User: The target is a DUF3231 family protein from Sporolactobacillus.

Target sequence: MPNVMEIAGSAIQRLGSFVDTQKLPITIGEAMSCWTYSAYLDGVIVHEQIALNTTKDRELLQLFKDAVQVARSHKKEVNEFMKQEGIVMPEGTQDKPVSDPDAIPNGVKFSDKELINTLQINLVAAMNECALFASESVRTDIGLMFFKFQVDKMLLGQQSKKLAQKKGWFQMPPAYNSPGLD

Starting minibinder: NKKEEILKFLKDALEEIYKANEEYVDDSAEYILNKDQVEELKEYLKKLKDWYFSIIEEAVDKLF

Predicted starting complex, target first:
């Protein structure tokens, strides 16, 4: 379900690619950013696949399907870029096979609240890293790629937060800036 | 004209993305990010917005 911001982010990336006529040599920092993000995506895909095998809540299942789709799309794009640039790929992880949620022992089964909380933490971390990688980039194509990734993660984060509010799956730290204001 | 309309549409969309980013970052300040991380991320997002305004202008100029 395309969001206007998601469409705009993709359109801006395409327009930037149209005007980006000269490719500078990739910097060590830029190569490391690509490597780091690809390795990060391997880890979150594993967690998201575990969530797909764990939750029986239909709405949370759909959220994790969307999260896996976004992570796989980002991994494909950054990995194709890394191959084109000759960057050594991080060691990948194995996909988790589809499994029966009812077969998970209770002592290791994540609750829906735990699953969505970890997803929210991972999405904020990804948004932050992508904003940093984009802002540090010298090459326009790398900056545009990480900006689009940043927008995608932010939108998914908003979606996750709305579902958590609807379901009462909140983890709210105490307000730091207003202690004791009734 | 068509050039000015497309330019306005893209710039307006970028402003909406920037506003959405700021709101999400502020919400996360109470939840995941500390104050220094929030400020640093907002600086990155502002820099990116300014950079993309210039890219949009260049691309639209070359198309029309």
């Amino acid at each position: 379900m395309p969001n206007v911001m998601e469409i705009a982010g993709s359109a801006i990336q395409r327009l930037g690619s149209f005007v980006d006529t000269q490719k500078l040599p990739i910097t060590i920092g830029e190569a490391m950013s690509c490597w780091t993000y690809s390795a990060y995506l391997d880890g979150v895909i594993v967690h998201e696949q575990i969530a797909l095998n764990t939750t029986k809540d239909r709405e949370l299942l759909q959220l994790f399907k969307d999260a896996v789709q976004v992570a796989r799309s980002h991994k494909k794009e950054v990995n194709e870029f890394m191959k084109q640039e000759g960057i050594v790929m991080p060691e990948g992880t194995q996909d988790k096979p589809v499994s029966d949620p009812d077969a998970i022992p209770n002592g290791v089964k994540f609750s829906d609240k735990e699953l969505i909380n970890t997803l929210q933490i991972n999405l904020v971390a990804a948004m932050n890293e992508c904003a940093l990688f984009a802002s540090e980039s010298v090459r326009t194509d790398i900056g545009l790629m990480f900006f689009k990734f940043q927008v995608d993660k932010m939108l998914l984060g908003q979606q996750s937060k709305k579902l958590a509010q609807k379901k009462g799956w909140f983890q709210m730290p105490p307000a730091y800036n207003s202690p004791g204001l009734d | 004209n068509k050039k000015e309309e497309i330019l306005k549409f893209l710039k307006d969309a970028l402003e909406e993305i920037y506003k959405a980013n700021e709101e999400y970052v502020d919400d996360s300040a109470e939840y995941i990010l500390n104050k220094d991380q929030v400020e640093e991320l907002k600086e990155y997002l502002k820099k990116l917005k300014d950079w993309y305004f210039s890219i949009i202008e260049e691309a639209v100029d070359k198309l029309f």

Advisor: All structures and outcomes here are computed predictions, untested by experiment.

User: In the first trial, is the binder with N21H, V25I and L41E predicted to be stronger than the start, or weaker?

Advisor: Weaker, so the start remains the current lead. Binder N21 hydrogen-bonds to target Q150 and touches M127, and histidine does neither. I25 only grazes the target, while E41 puts a charge beside target N128. Any of these could contribute.

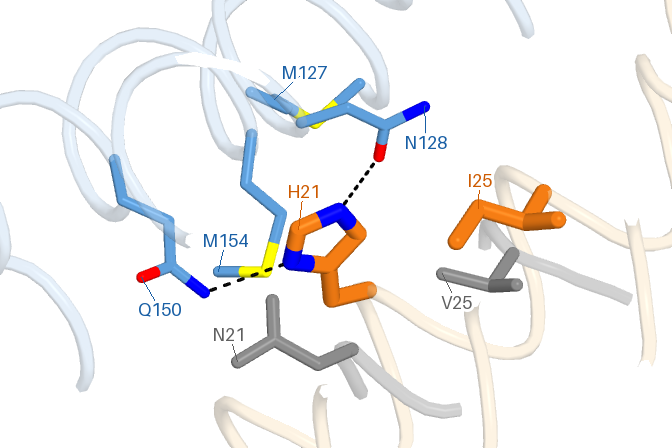
N21H and V25I near target M127, N128, Q150 and M154, with old side chains gray, new ones orange and target residues blue. These views use one predicted model apiece and draw its polar contacts as dashes; a bond that most other predictions lack is treated as absent in the text.

User: Would D27L with L41Y be expected to bind more weakly than the current lead, or more strongly?

Advisor: Far more weakly, most likely, with no reliable placement on the target. Leucine removes the negative charge beside target K161, and tyrosine may be too bulky where binder L41 meets target N128.

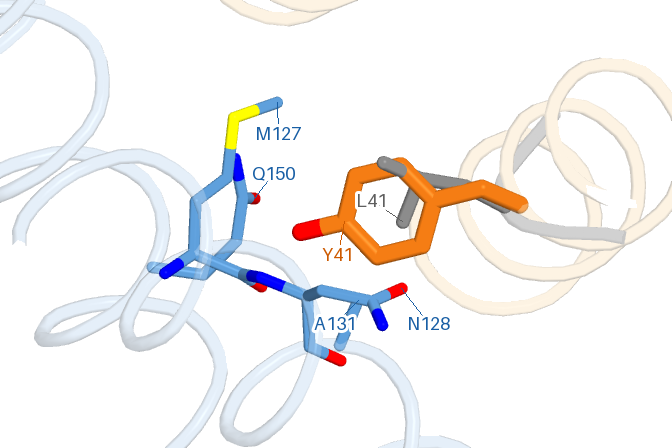
L41Y, laid onto the earlier design's pose, near target M127, N128, A131 and Q150.

User: Suppose L10H, A20V and E30Y are introduced. What happens to predicted binding?

Advisor: Probably little, so the lead stays. H10 gives up leucine's contact with target L15, but V20 reaches target Q158 and Y30 hydrogen-bonds to the backbone of target Q171. Gains and losses may cancel.

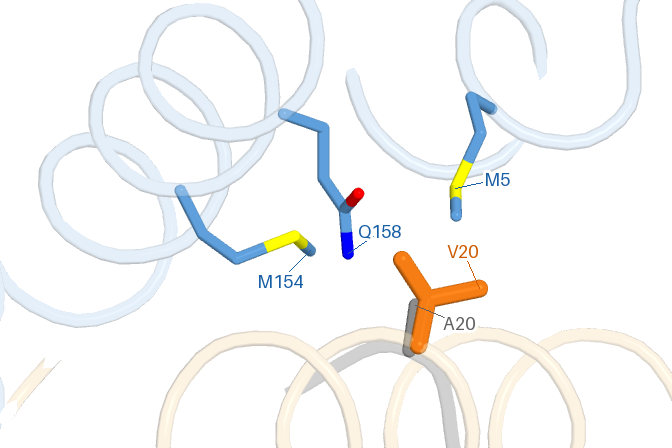
A20V beside target M5, M154 and Q158.

User: Do Y24L and L45I push the predicted affinity up or down?

Advisor: Sharply down, and the binding position becomes uncertain. Binder Y24 spreads across target V124, M127, M154, G157 and Q158, a surface leucine may be too small to cover. Isoleucine's earlier branch could also disturb the fit of binder L45 against target M127 and Q150.

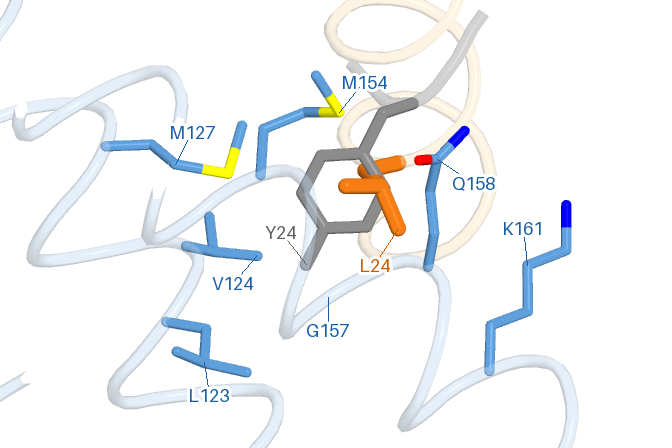
Y24L among target V124, M127, M154 and Q158.

User: Which better describes the modelled I17V and Y24F variant, a stronger binder or a weaker one?

Advisor: A much weaker one, lacking a dependable bound structure. Valine shortens the side chain touching target M5, and phenylalanine keeps the ring but drops the hydroxyl. Either small deletion might matter.

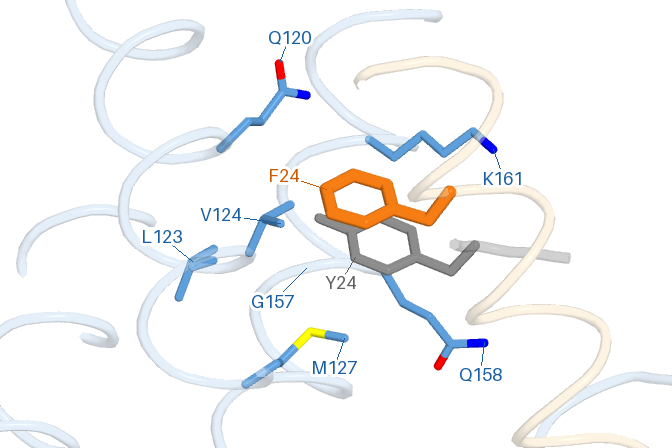
Y24F near target Q120, V124, M127 and K161.

User: Would N21A, E30N and E58S together be predicted to weaken binding or strengthen it?

Advisor: Weaken it, most likely, and the docking is uncertain. Alanine cannot make binder N21's hydrogen bond to target Q150, which histidine also loses. However, serine offers less to target V19 than E58 does, and the lightly engaged E30 changes too.

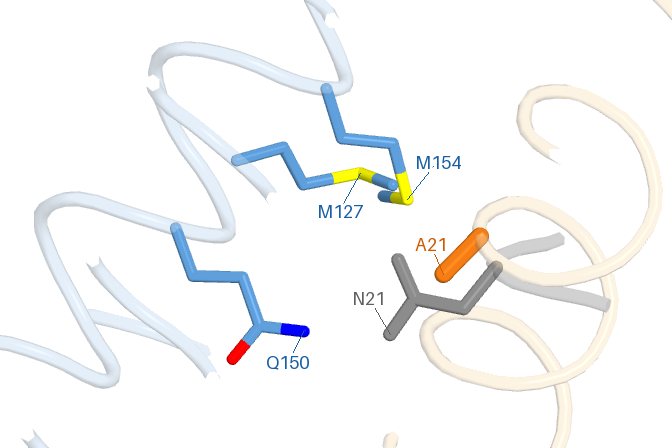
N21A facing target M127, Q150 and M154.

User: Suppose the binder takes L48M and L63F. What is the predicted effect?

Advisor: Binding probably weakens greatly, with no clear bound arrangement. Binder L48 nestles among target A131, A134, S135 and F147, and binder L63 meets target F18. Both replacements are hydrophobic, so shape may be the issue.

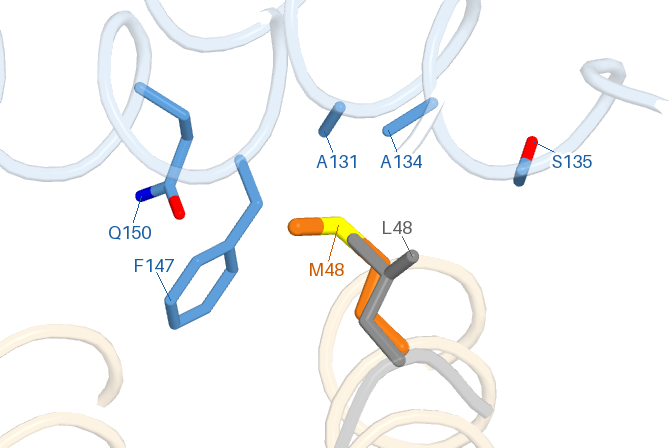
L48M among target A131, A134, S135 and F147.

User: Does L33Y move the computed affinity up or down?

Advisor: Far down, and the complex is no longer convincing. Binder L33 sits in the loop between the two helices, against target V124. This lone edit suggests that a large ring with a polar tip fits poorly there.

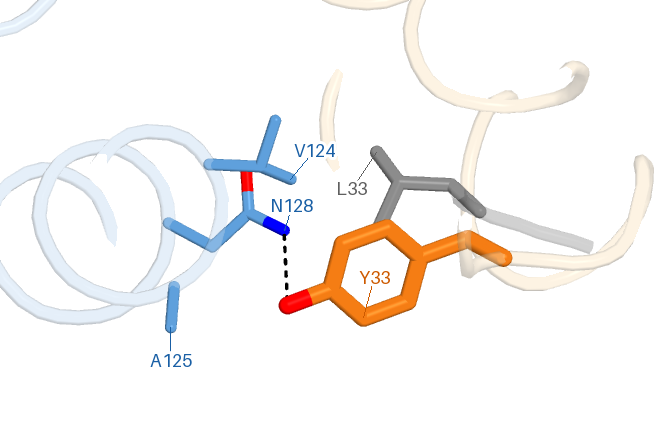
L33Y near target V124, A125 and N128.

User: Is the S28V variant a stronger or a weaker binder in the predictions?

Advisor: A much stronger one, and it becomes the current lead. Serine touches target V124, whereas valine rests against target Q120 and K161, plausibly giving their long side chains a nonpolar surface. The binder's neighbors adjust: A29 takes up target V124 and Y24 hydrogen-bonds to target Q120, though a few other contacts lapse.

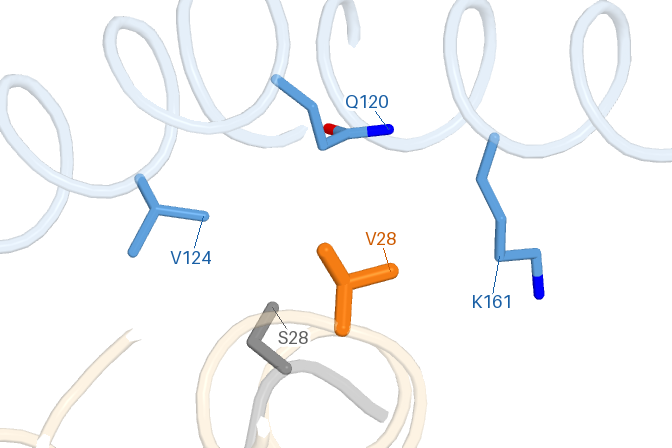
S28V with target Q120, V124 and K161.

User: Would I17V, L45F and I56V be expected to bind more loosely than this lead, or more tightly?

Advisor: Far more loosely, without a trustworthy placement. The valines trim side chains touching target M5 and I12, while phenylalanine may crowd target M127 and Q150. Both variants containing I17V fare badly, but neither tests it alone.

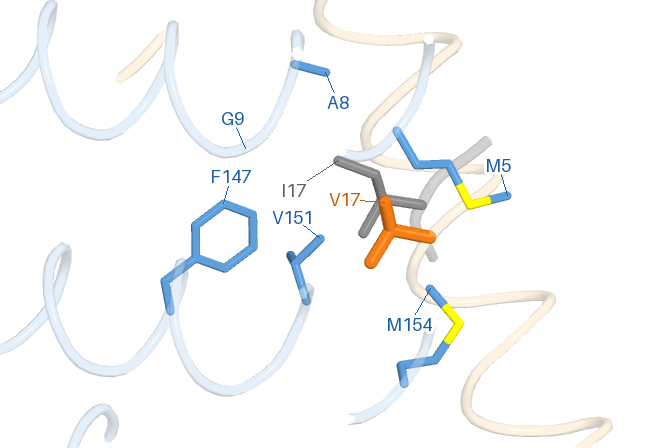
I17V near target M5, A8, F147 and M154.

User: Suppose F9W, I32Y and W51R go in. How does modelled binding respond?

Advisor: It likely improves, and all three carry forward. W9 reaches target A8, where phenylalanine has no steady contact. Y32 keeps isoleucine's contacts with target Q120, I121 and V124 and adds a hydrogen bond to N117. R51 trades tryptophan's packing against target T140 and G143 for hydrogen bonds to S137 and the backbone of A134 and S135, where exposed oxygens plausibly suit arginine. The credit cannot be divided.

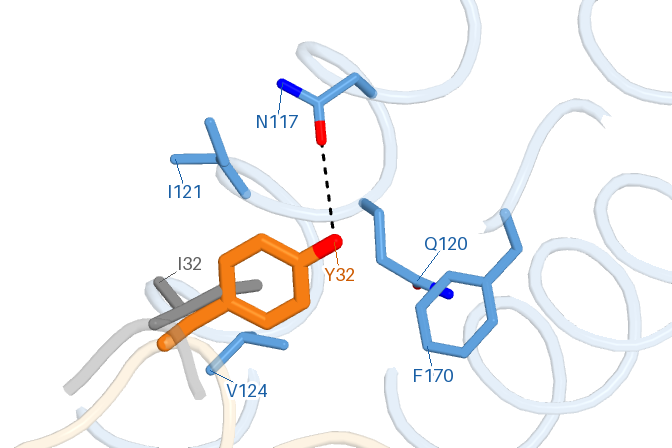
I32Y beside target N117, Q120, I121 and V124.

User: Does I6L raise or lower the predicted affinity?

Advisor: Neither, it seems, so it is set aside. Neither side chain makes steady contact with the target. The salt bridge that the current lead has between binder D27 and target K161 drops out, without evident cost.

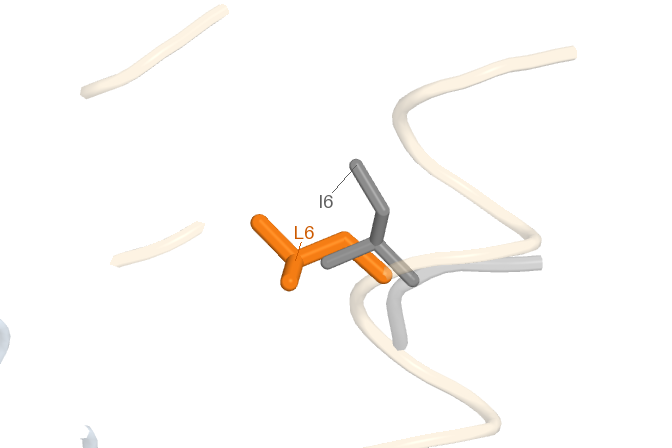
I6L, with no target residue close enough to be drawn.

User: With D27E, K35R and L41V, is the binder computed to be stronger or weaker?

Advisor: Much weaker, and it cannot be placed reliably. Glutamate keeps the charge facing target K161, and binder K35 has no steady target contact to lose. Valine may fall short of target M127 and N128, which binder L41 touches, but that is an inference.

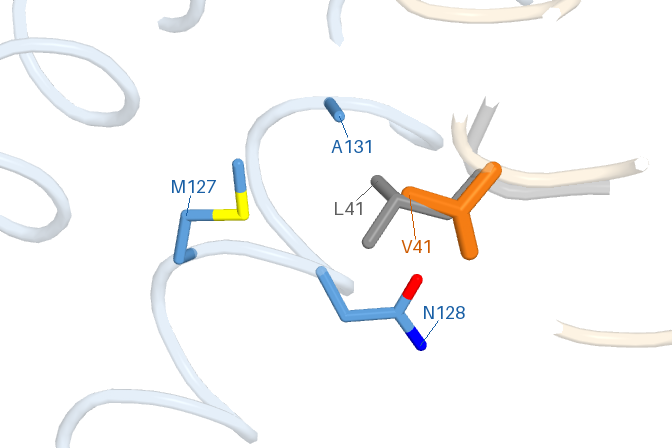
L41V, laid onto the earlier design's pose, near target M127, N128 and A131.

User: Would A20E with I55S be predicted to bind less well than the current lead, or better?

Advisor: Far less well, leaving the bound structure in doubt. Binder A20 lies against target M5 and M154, a greasy spot that seems to accept valine but may reject a long, charged side chain. Binder I55 only skims the target, though serine could destabilize its helix.

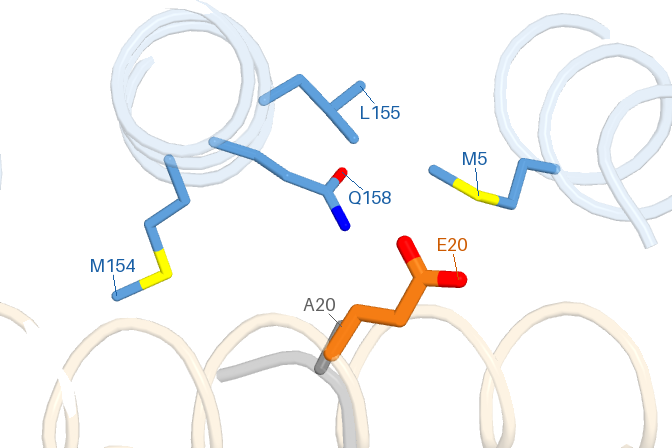
A20E near target M5, M154, L155 and Q158.

User: Suppose the edits are Y24H, Y44F and A59M. What is expected of binding?

Advisor: It probably weakens greatly, and no clear docking emerges. Histidine shrinks the ring covering target V124, M127 and M154. Phenylalanine removes a hydroxyl from the side chain lying along target A131, L132 and S135, and methionine adds bulk against target L15. The cause is not isolated.

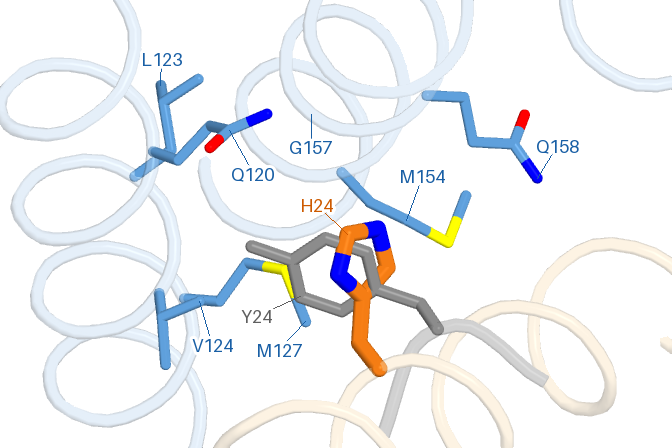
Y24H among target Q120, V124, M127 and M154.

User: Do I6L and Y44N send the modelled affinity up or down?

Advisor: Up, and both join the current lead. Since I6L alone changes little on the same design, Y44N is the likely source. Asparagine gives up tyrosine's contact with target L132, stays against A131 and hydrogen-bonds to S135 through its side chain. Binder K47 now bonds to target S135 too, suggesting that this spot suits polar partners.

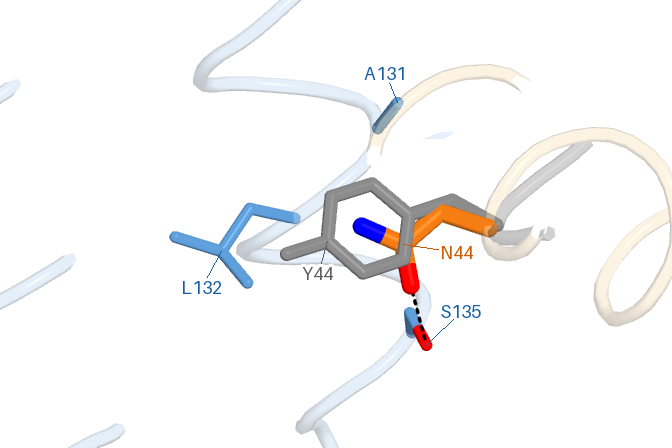
Y44N beside target A131, L132 and S135.

User: Is the variant with A13F, R51K and K62D a stronger or a weaker predicted binder?

Advisor: A much weaker one. F13 gains contact with target I7 and A8, but binder I17 leaves target M5, and binder Y24 and V28 lose their links to target Q120. K51 bonds to the backbone of target A134 and S137 instead of A134 and S135, and D62 loses lysine's contact with target F18. The bulky F13 may shift the helix, though any of the edits could contribute.

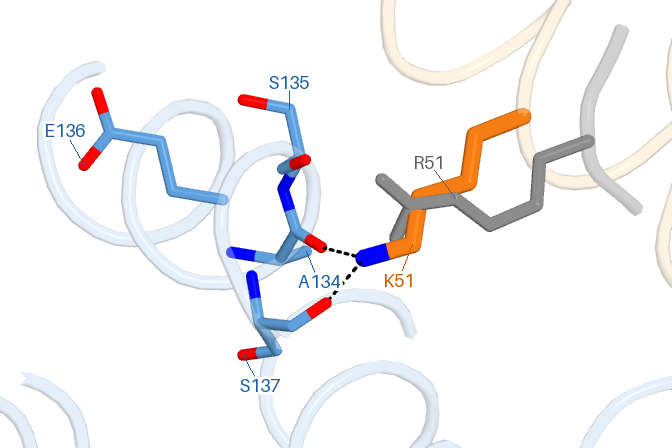
R51K near target A134, S135, E136 and S137.

User: Would D27E be expected to bind more weakly or more strongly?

Advisor: Probably neither, so the lead stays. Both acids form a salt bridge with target K161. This points toward K35R or L41V in the earlier trial containing D27E, although the lead has changed since.

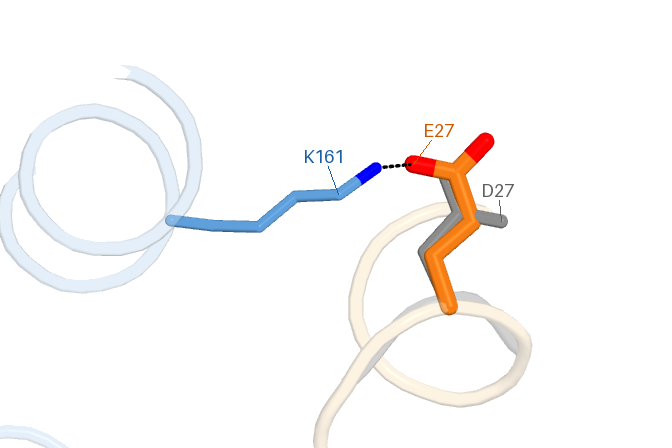
D27E facing target K161.

User: Which design is best overall, and what does this target want?

Advisor: The current lead, carrying I6L, F9W, S28V, I32Y, Y44N and W51R, has a confidently modelled interface and is predicted to bind far better than the start.

Final sequence: NKKEELLKWLKDALEEIYKANEEYVDDVAEYYLNKDQVEELKENLKKLKDRYFSIIEEAVDKLF

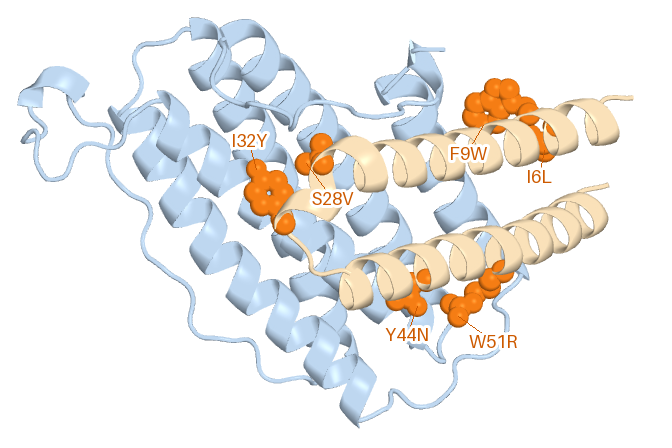
The final complex, with the target pale blue, the binder pale orange and side chains that differ from the start as orange spheres.

The predictions favor a hydrophobic center with polar partners around it. On the binder, L14, I17, A20, Y24, L41, L45 and L48 cover target M5, I12, V124, M127, F147 and M154, while N21 hydrogen-bonds to target Q150.

The best-supported gains come from a small nonpolar valine at binder position 28, against target Q120 and K161, and asparagine at binder position 44, bonding to target S135. Binder W9, Y32 and R51 are favored as a group, and either acid serves at binder position 27.

The clearest thing to avoid is tyrosine in place of binder L33. Every variant replacing binder I17, N21, Y24, L41, L45 or L48 is also predicted to bind worse, though always alongside other edits, so the predictions favor keeping those side chains, even over close chemical relatives.